User: The target is UPF0235 protein IRI77_36870, from Bryobacterales.
Target sequence: MDLDALRNSLKTDGRLALQIRVIPKSPKTQWAGELGDGSLKVKLAAVPEKGKANEELIRFLAGEFGVRRQQVEIVAGATNPHKQVRIIA
Starting binder sequence: SIKEIIKQIIRNLPRNQFRALLEALARQAKSPEDKKRVRRLFNYMFAYVEDEEKAEVIFSAYEELSQ

This is the structural model for those sequences.
Amino acid sequence: MDLDALRNSLKTDGRLALQIRVIPKSPKTQWAGELGDGSLKVKLAAVPEKGKANEELIRFLAGEFGVRRQQVEIVAGATNPHKQVRIIA
Amino acid sequence: SIKEIIKQIIRNLPRNQFRALLEALARQAKSPEDKKRVRRLFNYMFAYVEDEEKAEVIFSAYEELSQ
Repeated sequence: MDLDALRNSLKTDGRLALQIRVIPKSPKTQWAGELGDGSLKVKLAAVPEKGKANEELIRFLAGEFGVRRQQVEIVAGATNPHKQVRIIA
Repeated sequence: SIKEIIKQIIRNLPRNQFRALLEALARQAKSPEDKKRVRRLFNYMFAYVEDEEKAEVIFSAYEELSQ
């Protein structure tokens, strides 16, 4: 997984879309690797209830890409462990 | 440019035709390299889609491609 390439793509295009697979109930929110389909795994320090996990994911991604929370949107899969996220710079 | 053509398809193609196109792309992608290309295309579409129903169509087609 190459975070710098993703950050550069966001900077170049002004937008970035990510396929995220979340793993809730983790001790720490962190990247957990890349899957064969290009999805990125994220361990979340949050219970699996959709409001909590989604809030924690948005907080984490905003920090990782240096953007505000309102610049991160779950565009599909809000109630699914597989989520489509969009970041707008 | 190709990027502008993709944006026009997202905006202008009716929902049923949009779904049919994306499902066909996912079904026709056989090799690992073709699947990578189609996944990249679908992720690009997610960056620009405004219509909620079209966003769900892209998500469903992405899931089909991953099976």
Every structure and outcome we discuss is a computer model's prediction, and none has been tested in the laboratory. First substitution: A47W, on helix 3 of the binder. For binding to the target, is the A47W variant an upgrade or a downgrade?

Expert: In the starting design, which is the first template, the binder's Ala47 offers little side chain; its contact is a backbone hydrogen bond to the target's Arg15. The A47W design is a predicted downgrade, so the template stays as it is. The model doesn't settle on a dependable pose, so there are no new contacts to read. A likely reason is size: a large indole may be more than this spot can take.

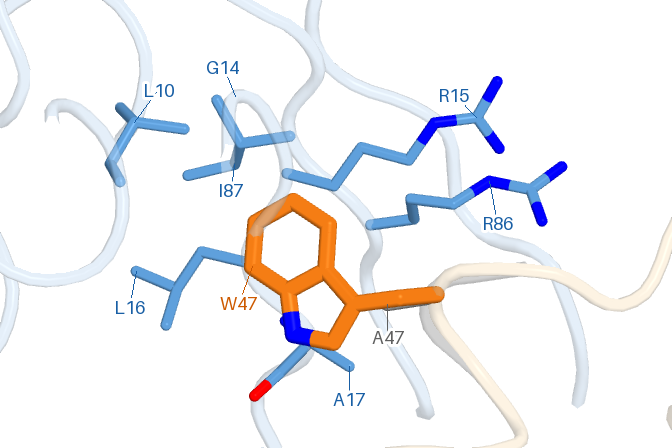
A47W in the binder, with the new side chain in orange, the old one in gray and target residues including Arg15, Leu16, Ala17 and Arg86 in blue. Dashes in these pictures mark polar contacts in a single prediction; some don't hold up in repeat predictions, and the text doesn't count them.

User: Now Y62E, on helix 4 of the same template. Is the Y62E variant worth pursuing for binding?

Expert: The binder's Tyr62 lies against the target's Gln19, and its side chain hydrogen bonds to the backbone of the target's Asp37. No, Y62E is predicted to bind worse, and the template is unchanged. Again the model gives no pose firm enough to show what Glu62 touches. The probable problem is charge: glutamate puts a negative group near the target's Asp37, also negative, and gives up the aromatic ring.

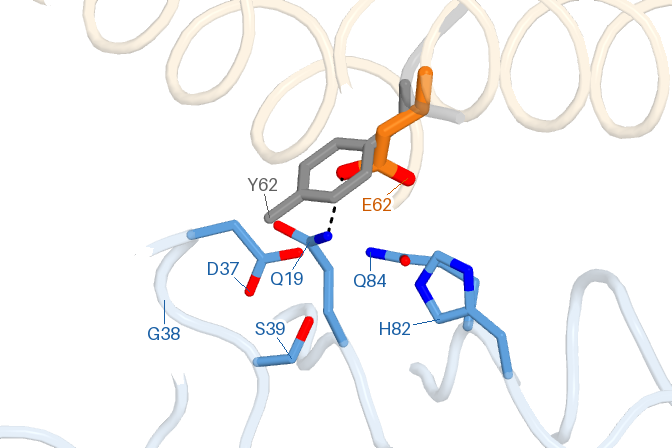
Y62E in the binder, near the target's Gln19, Asp37 and His82.

User: What if the same tyrosine becomes a small, uncharged residue? Explain what Y62T does to the binding of the binder.

Expert: The starting point is the same: Tyr62 against the target's Gln19, with a hydrogen bond to the backbone of Asp37. Y62T is predicted to leave binding about unchanged, so it isn't carried forward. Thr62 only grazes Gln19. Elsewhere in the binder, Phe46 now packs against the target's Ala76, while Glu63 loses its hydrogen bond to His82 and Ser66 loses its own to Asp37. On contacts alone I would expect a weaker design, so they don't explain the result.

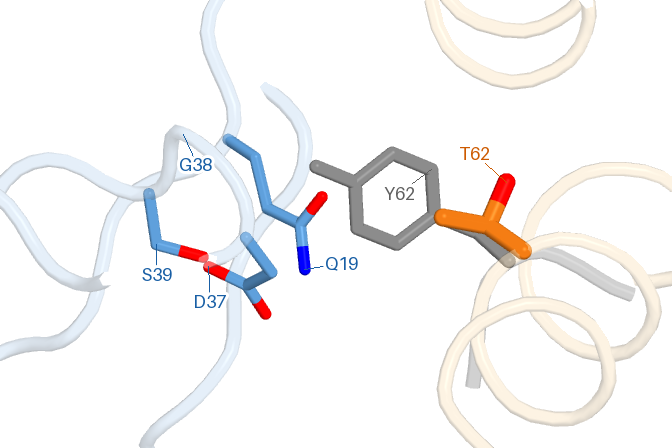
Y62T in the binder, near the target's Gln19 and Asp37.

User: Back to helix 3, with Y48R. For binding to the target, is that an upgrade or a downgrade?

Expert: The binder's Tyr48 packs against the target's Arg15. Y48R is a predicted downgrade, and the template stays. The model finds no reliable pose for it. Like charges probably matter here: Arg48 would bring a second positive group towards Arg15.

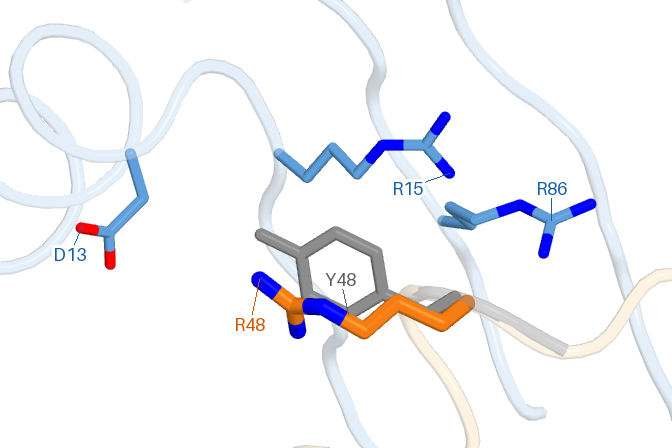
Y48R in the binder, near the target's Asp13, Arg15 and Arg86.

User: Next, two substitutions together: A47L + Y62W. Is this variant worth pursuing for binding?

Expert: Ala47 has its backbone hydrogen bond to the target's Arg15, and Tyr62 has its packing on Gln19 and its hydrogen bond to the backbone of Asp37. Yes, the pair is predicted to bind far better, and A47L + Y62W becomes the new template.

Leu47 now packs on the target's Arg15, Leu16 and Ala17, and its backbone hydrogen bonds to both Arg15 and Arg86. Trp62 packs on Gln19 but no longer bonds to Asp37. The binder's Glu56 gains packing on Ala76 and a hydrogen bond to the backbone of Gly77, and Phe59 reaches Asn80. Two salt bridges disappear: Lys3 with Asp13, and Glu50 with Arg15. The added nonpolar surface at 47 probably helps, but the two substitutions came together, so neither can claim the gain.

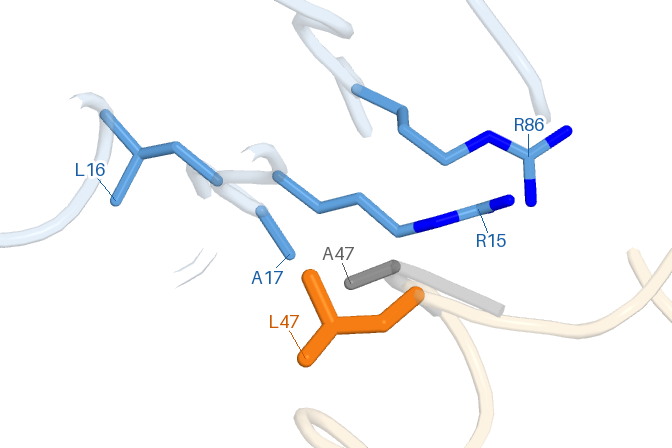
A47L in the binder, near the target's Arg15, Leu16, Ala17 and Arg86.

User: On that new template, take R39E on helix 3. Explain what it does to the binding of the binder.

Expert: The binder's Arg39 packs against the target's Asp37, a positive residue beside a negative one. R39E is predicted to impair binding severely, so the template keeps its arginine. No trustworthy pose emerges. The simplest inference is that reversing the charge sets Glu39 against Asp37, so attraction becomes repulsion.

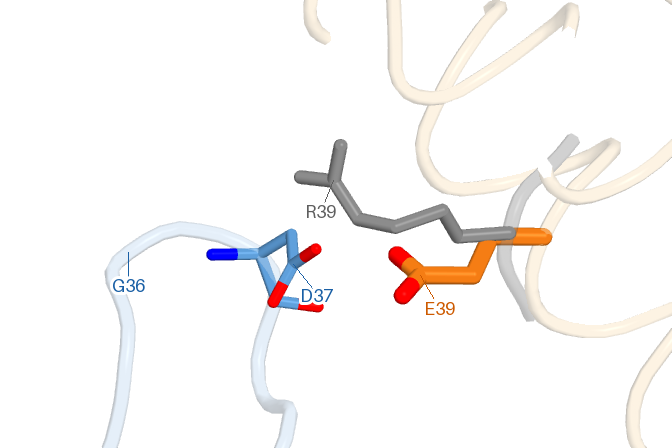
R39E in the binder, near the target's Gly36 and Asp37.

User: And E56V, on helix 4? For binding to the target, is the E56V variant an upgrade or a downgrade?

Expert: In this template the binder's Glu56 packs on the target's Ala76, and its side chain hydrogen bonds to the backbone of Gly77. E56V is a predicted downgrade and is dropped. Val56 makes no lasting contact with the target, although the binder's Trp62 picks up packing on His82. Valine's side chain cannot hydrogen bond, which probably accounts for part of the loss.

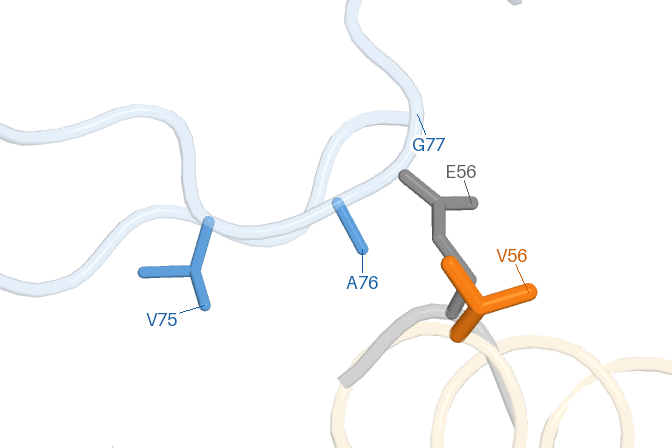
E56V in the binder, near the target's Val75, Ala76 and Gly77.

User: Another pair: R39M + F59L, on helices 3 and 4. Is this variant worth pursuing for binding?

Expert: Arg39 packs on the target's Asp37. Phe59 covers a broad patch of the target: Ala76, Gly77, Asn80, His82 and Lys83. Not for binding; the prediction is about level with the template, which stays. Met39 only brushes Asp37, and Leu59 keeps just Ala76. That is a clear loss of contact without a predicted penalty, and the model's contacts don't say why. Because the two were changed together, one could also be masking the other.

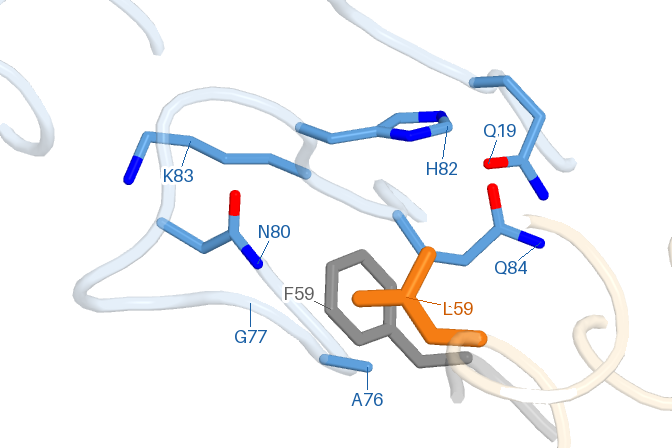
F59L in the binder, near the target's Ala76, Gly77, Asn80, His82 and Lys83.

User: Y48F removes only a hydroxyl group. Explain what it does to the binding of the binder.

Expert: Tyr48 still packs on the target's Arg15 in this template. Y48F is predicted to leave binding about the same, so the tyrosine stays. Phe48 packs on Arg15 just as tyrosine did. The aromatic ring seems to be what counts here, with the hydroxyl adding little.

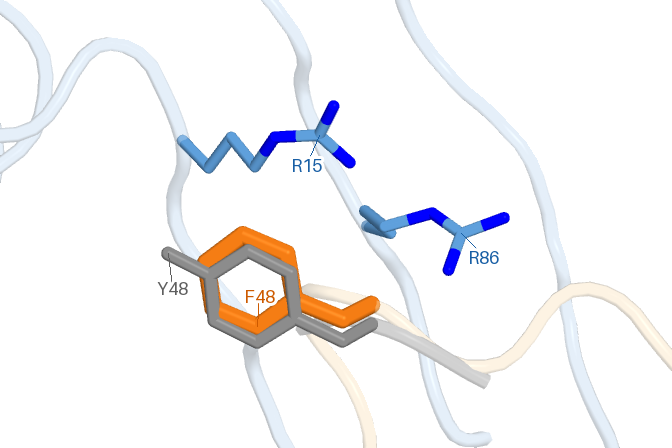
Y48F in the binder, near the target's Arg15 and Arg86.

User: Now F46L + W62S, again spanning helices 3 and 4. For binding to the target, is this an upgrade or a downgrade?

Expert: The binder's Phe46 packs on the target's Gln84, and its backbone hydrogen bonds to Arg86. Trp62 packs on Gln19. The pair is a predicted downgrade, and neither substitution is kept. Leu46 actually touches more, packing on Ala17, Val75 and Gln84 with the backbone bond intact. Ser62 hydrogen bonds to Gln84 but no longer packs on Gln19, and Glu56 loses its contacts with Ala76 and Gly77. Losing the broad indole at 62 may be the cost, though this pair can't prove it.

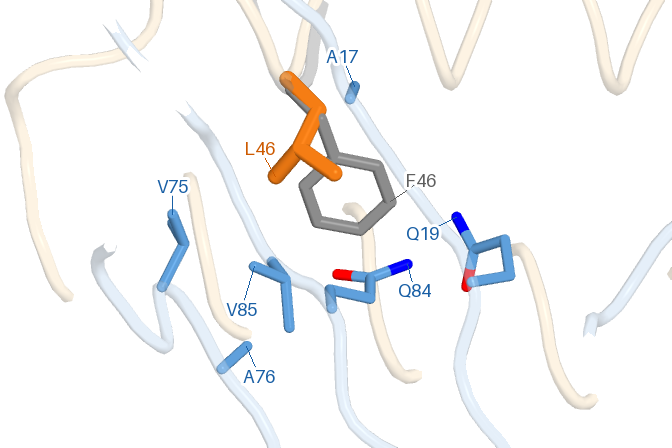
F46L in the binder, near the target's Ala17, Val75, Ala76 and Gln84.

User: Position 48 faces an arginine, so consider a negative charge there: Y48D. Is it worth pursuing for binding?

Expert: The residue being replaced, Tyr48, packs its ring on the target's Arg15. No, Y48D is predicted to bind worse, and the template stands. Asp48 does form a salt bridge with Arg15. Presumably that charge pair doesn't repay the loss of the ring's packing surface.

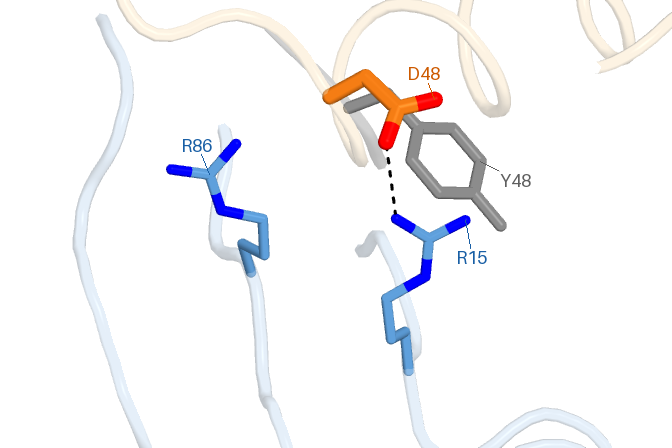
Y48D in the binder, near the target's Arg15 and Arg86.

User: Glutamate is longer by one carbon. Explain what Y48E does to the binding of the binder.

Expert: The comparison is again with Tyr48 packed on the target's Arg15. Y48E is predicted to impair binding, so it is not adopted. Glu48 also makes the salt bridge with Arg15. Next to it, Leu47 gains packing on the target's Arg86 but loses its backbone hydrogen bond to Arg15. As with aspartate, the new charge pair probably fails to make up for the missing ring.

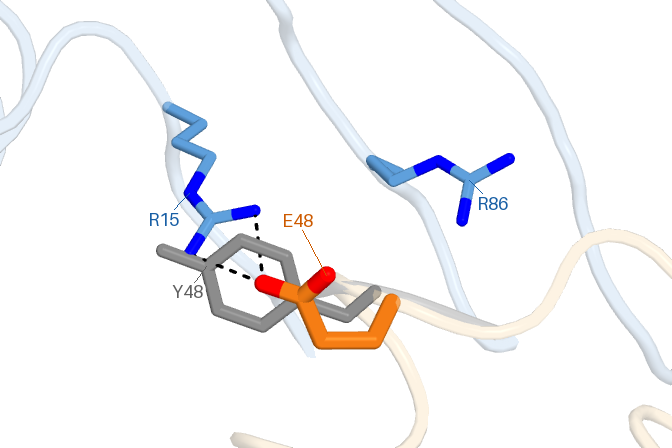
Y48E in the binder, near the target's Arg15 and Arg86.

User: On helix 4, F59Y adds a hydroxyl. For binding to the target, is the F59Y variant an upgrade or a downgrade?

Expert: Phe59 packs on the target's Ala76, Gly77, Asn80, His82 and Lys83, with no hydrogen bond. F59Y is a predicted upgrade, and it joins A47L and Y62W in the template. Tyr59 packs on Ala76, Gly77, His82 and Gln84, and its side chain hydrogen bonds to the backbone of His82. It likely helps that tyrosine keeps an aromatic ring while adding a polar group this patch can use.

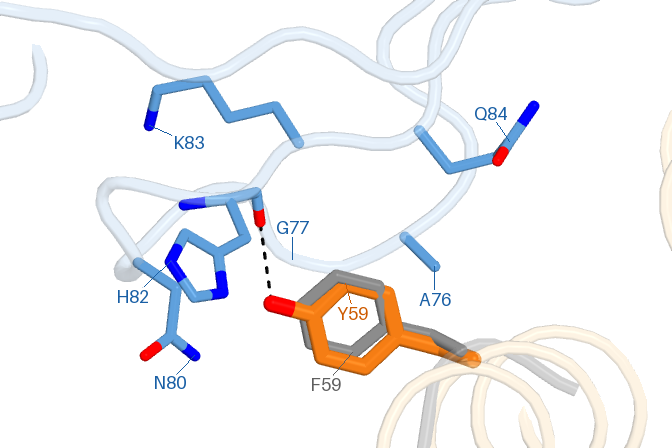
F59Y in the binder, near the target's Ala76, Gly77, His82 and Gln84.

User: With that template, try two tyrosines: L47Y + W62Y. Is this variant worth pursuing for binding?

Expert: Leu47 packs on the target's Arg15, Leu16 and Ala17, with backbone hydrogen bonds to Arg15 and Arg86. Trp62 packs on Gln19. No, the pair is predicted to bind far worse, and the template is kept. Yet Tyr47 shows the same contacts as Leu47, and Tyr62 packs on Gln19 and His82 and hydrogen bonds to Gln19. The only listed loss is Ser66's hydrogen bond to Asp37. That hardly explains so large a drop, and the pair doesn't show which tyrosine is at fault.

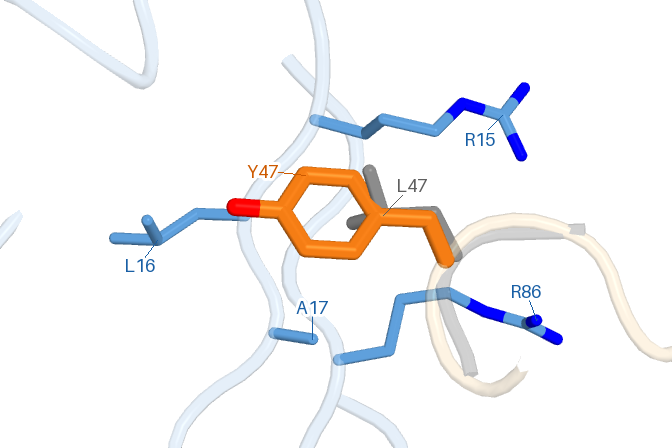
L47Y in the binder, near the target's Arg15, Leu16, Ala17 and Arg86.

User: Now F46V alone, on helix 3. Explain what it does to the binding of the binder.

Expert: Phe46 packs on the target's Val75 and Gln84, and its backbone hydrogen bonds to Arg86. F46V is predicted to enhance binding greatly, so the template now carries F46V, A47L, F59Y and Y62W. Val46 packs on Ala17 and Val75 and keeps the backbone bond. Around it, Tyr59 gains a hydrogen bond to Asn80, and Trp62 both packs on and hydrogen bonds to Asp37; Glu56 loses its packing on Ala76. A smaller nonpolar side chain may let the neighbouring residues sit closer to the target.

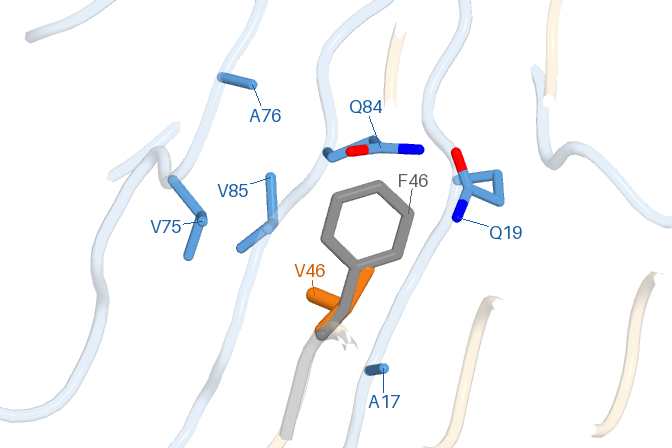
F46V in the binder, near the target's Ala17, Val75, Ala76 and Gln84.

User: On this template, Y48F + S66N. For binding to the target, is the variant an upgrade or a downgrade?

Expert: Tyr48 packs on the target's Arg15, and Ser66, near the end of helix 4, hydrogen bonds to Asp37. Neither; it is a predicted sideways move, and the template stays. Phe48 keeps the packing on Arg15. Asn66 packs on Asp37 without the hydrogen bond, Tyr59 gains packing on Asn80, and Trp62 loses its hydrogen bond to Asp37. These small gains and losses may roughly cancel.

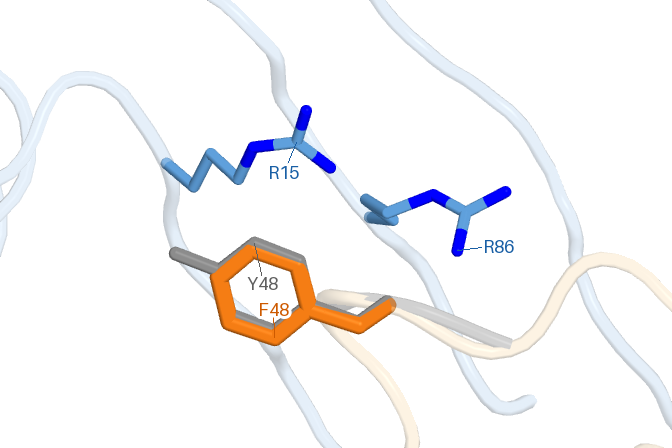
Y48F in the binder, near the target's Arg15 and Arg86.

User: And D34G + Y48F, both on helix 3? Is this variant worth pursuing for binding?

Expert: Asp34 has no lasting contact with the target, while Tyr48 has its usual packing on Arg15. Not for binding; the prediction is about unchanged, and neither is carried forward. Gly34 touches nothing either, and Phe48 packs on Arg15 as before. That fits a position outside the interface paired with a ring-for-ring swap.

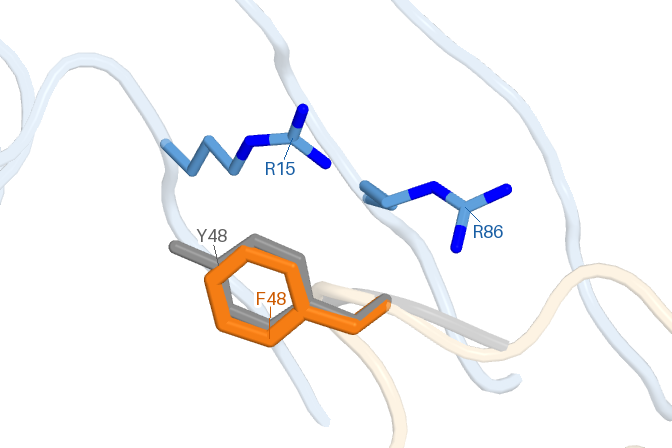
Y48F in the binder, alongside D34G, near the target's Arg15 and Arg86.

User: Then R39P + Y59K. Explain what this pair does to the binding of the binder.

Expert: Arg39 packs on the target's Asp37. Tyr59 packs on Ala76, Gly77, His82 and Gln84, and hydrogen bonds to Asn80 and to the backbone of His82. The pair is predicted to impair binding severely, and the template is unchanged.

The whole binder shifts. Pro39 just grazes Gln19, and Lys59 keeps only Ala76. Val46 loses Ala17, and Leu47 loses its backbone bond to Arg86. New contacts, such as Lys36 on Asp37 and Trp62 bonding to Gln19, don't rescue it. Proline tends to disrupt helices and lysine lacks the aromatic ring, so both may contribute; the pair can't divide the blame.

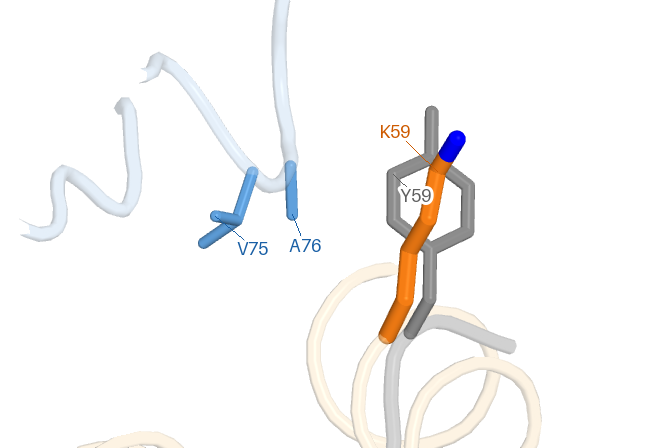
Y59K in the binder, near the target's Val75 and Ala76.

User: Which design stands as the best overall?

Expert: The one carrying F46V + A47L + F59Y + Y62W, predicted to bind far better than the starting design.
Best design sequence: SIKEIIKQIIRNLPRNQFRALLEALARQAKSPEDKKRVRRLFNYMVLYVEDEEKAEVIYSAWEELSQ

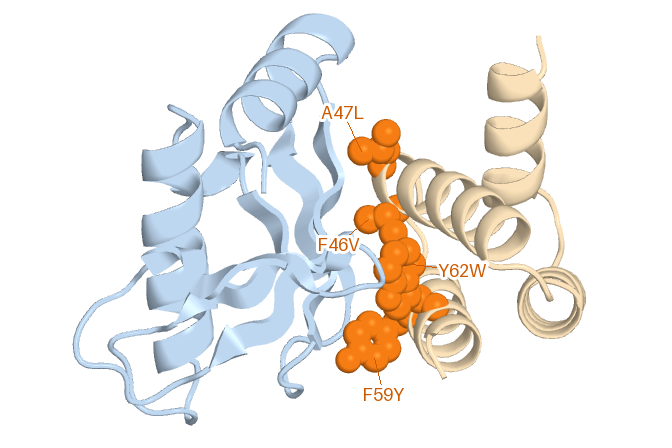
The whole complex, with the target in pale blue, the binder in pale orange and the side chains changed by F46V, A47L, F59Y and Y62W as orange spheres.

User: So what does this target want from a binder?

Expert: The predictions favor a compact nonpolar center on helix 3, flanked by aromatic residues. At 46, valine is preferred to phenylalanine, against the target's Ala17 and Val75. At 47, leucine suits Arg15, Leu16 and Ala17, though it arrived with Y62W; tryptophan there did worse, and tyrosine failed in a pair.

At 48, keep an aromatic ring on Arg15. Tyrosine and phenylalanine look equivalent, while arginine, aspartate and glutamate all fare worse, even when the acids form a salt bridge.

At 59, tyrosine improves on phenylalanine by adding hydrogen bonds around His82 and Asn80. Avoid lysine there, with the caution that it was tried only beside R39P. At 62, tryptophan belongs to the best design, but its own share is unproven; glutamate is the clear one to avoid.

Near the target's Asp37, avoid a negative charge at 39. Arginine is a sound choice, though methionine was tolerated in a pair. Glu56 was worth keeping over valine when tested, while position 34 appears free to vary.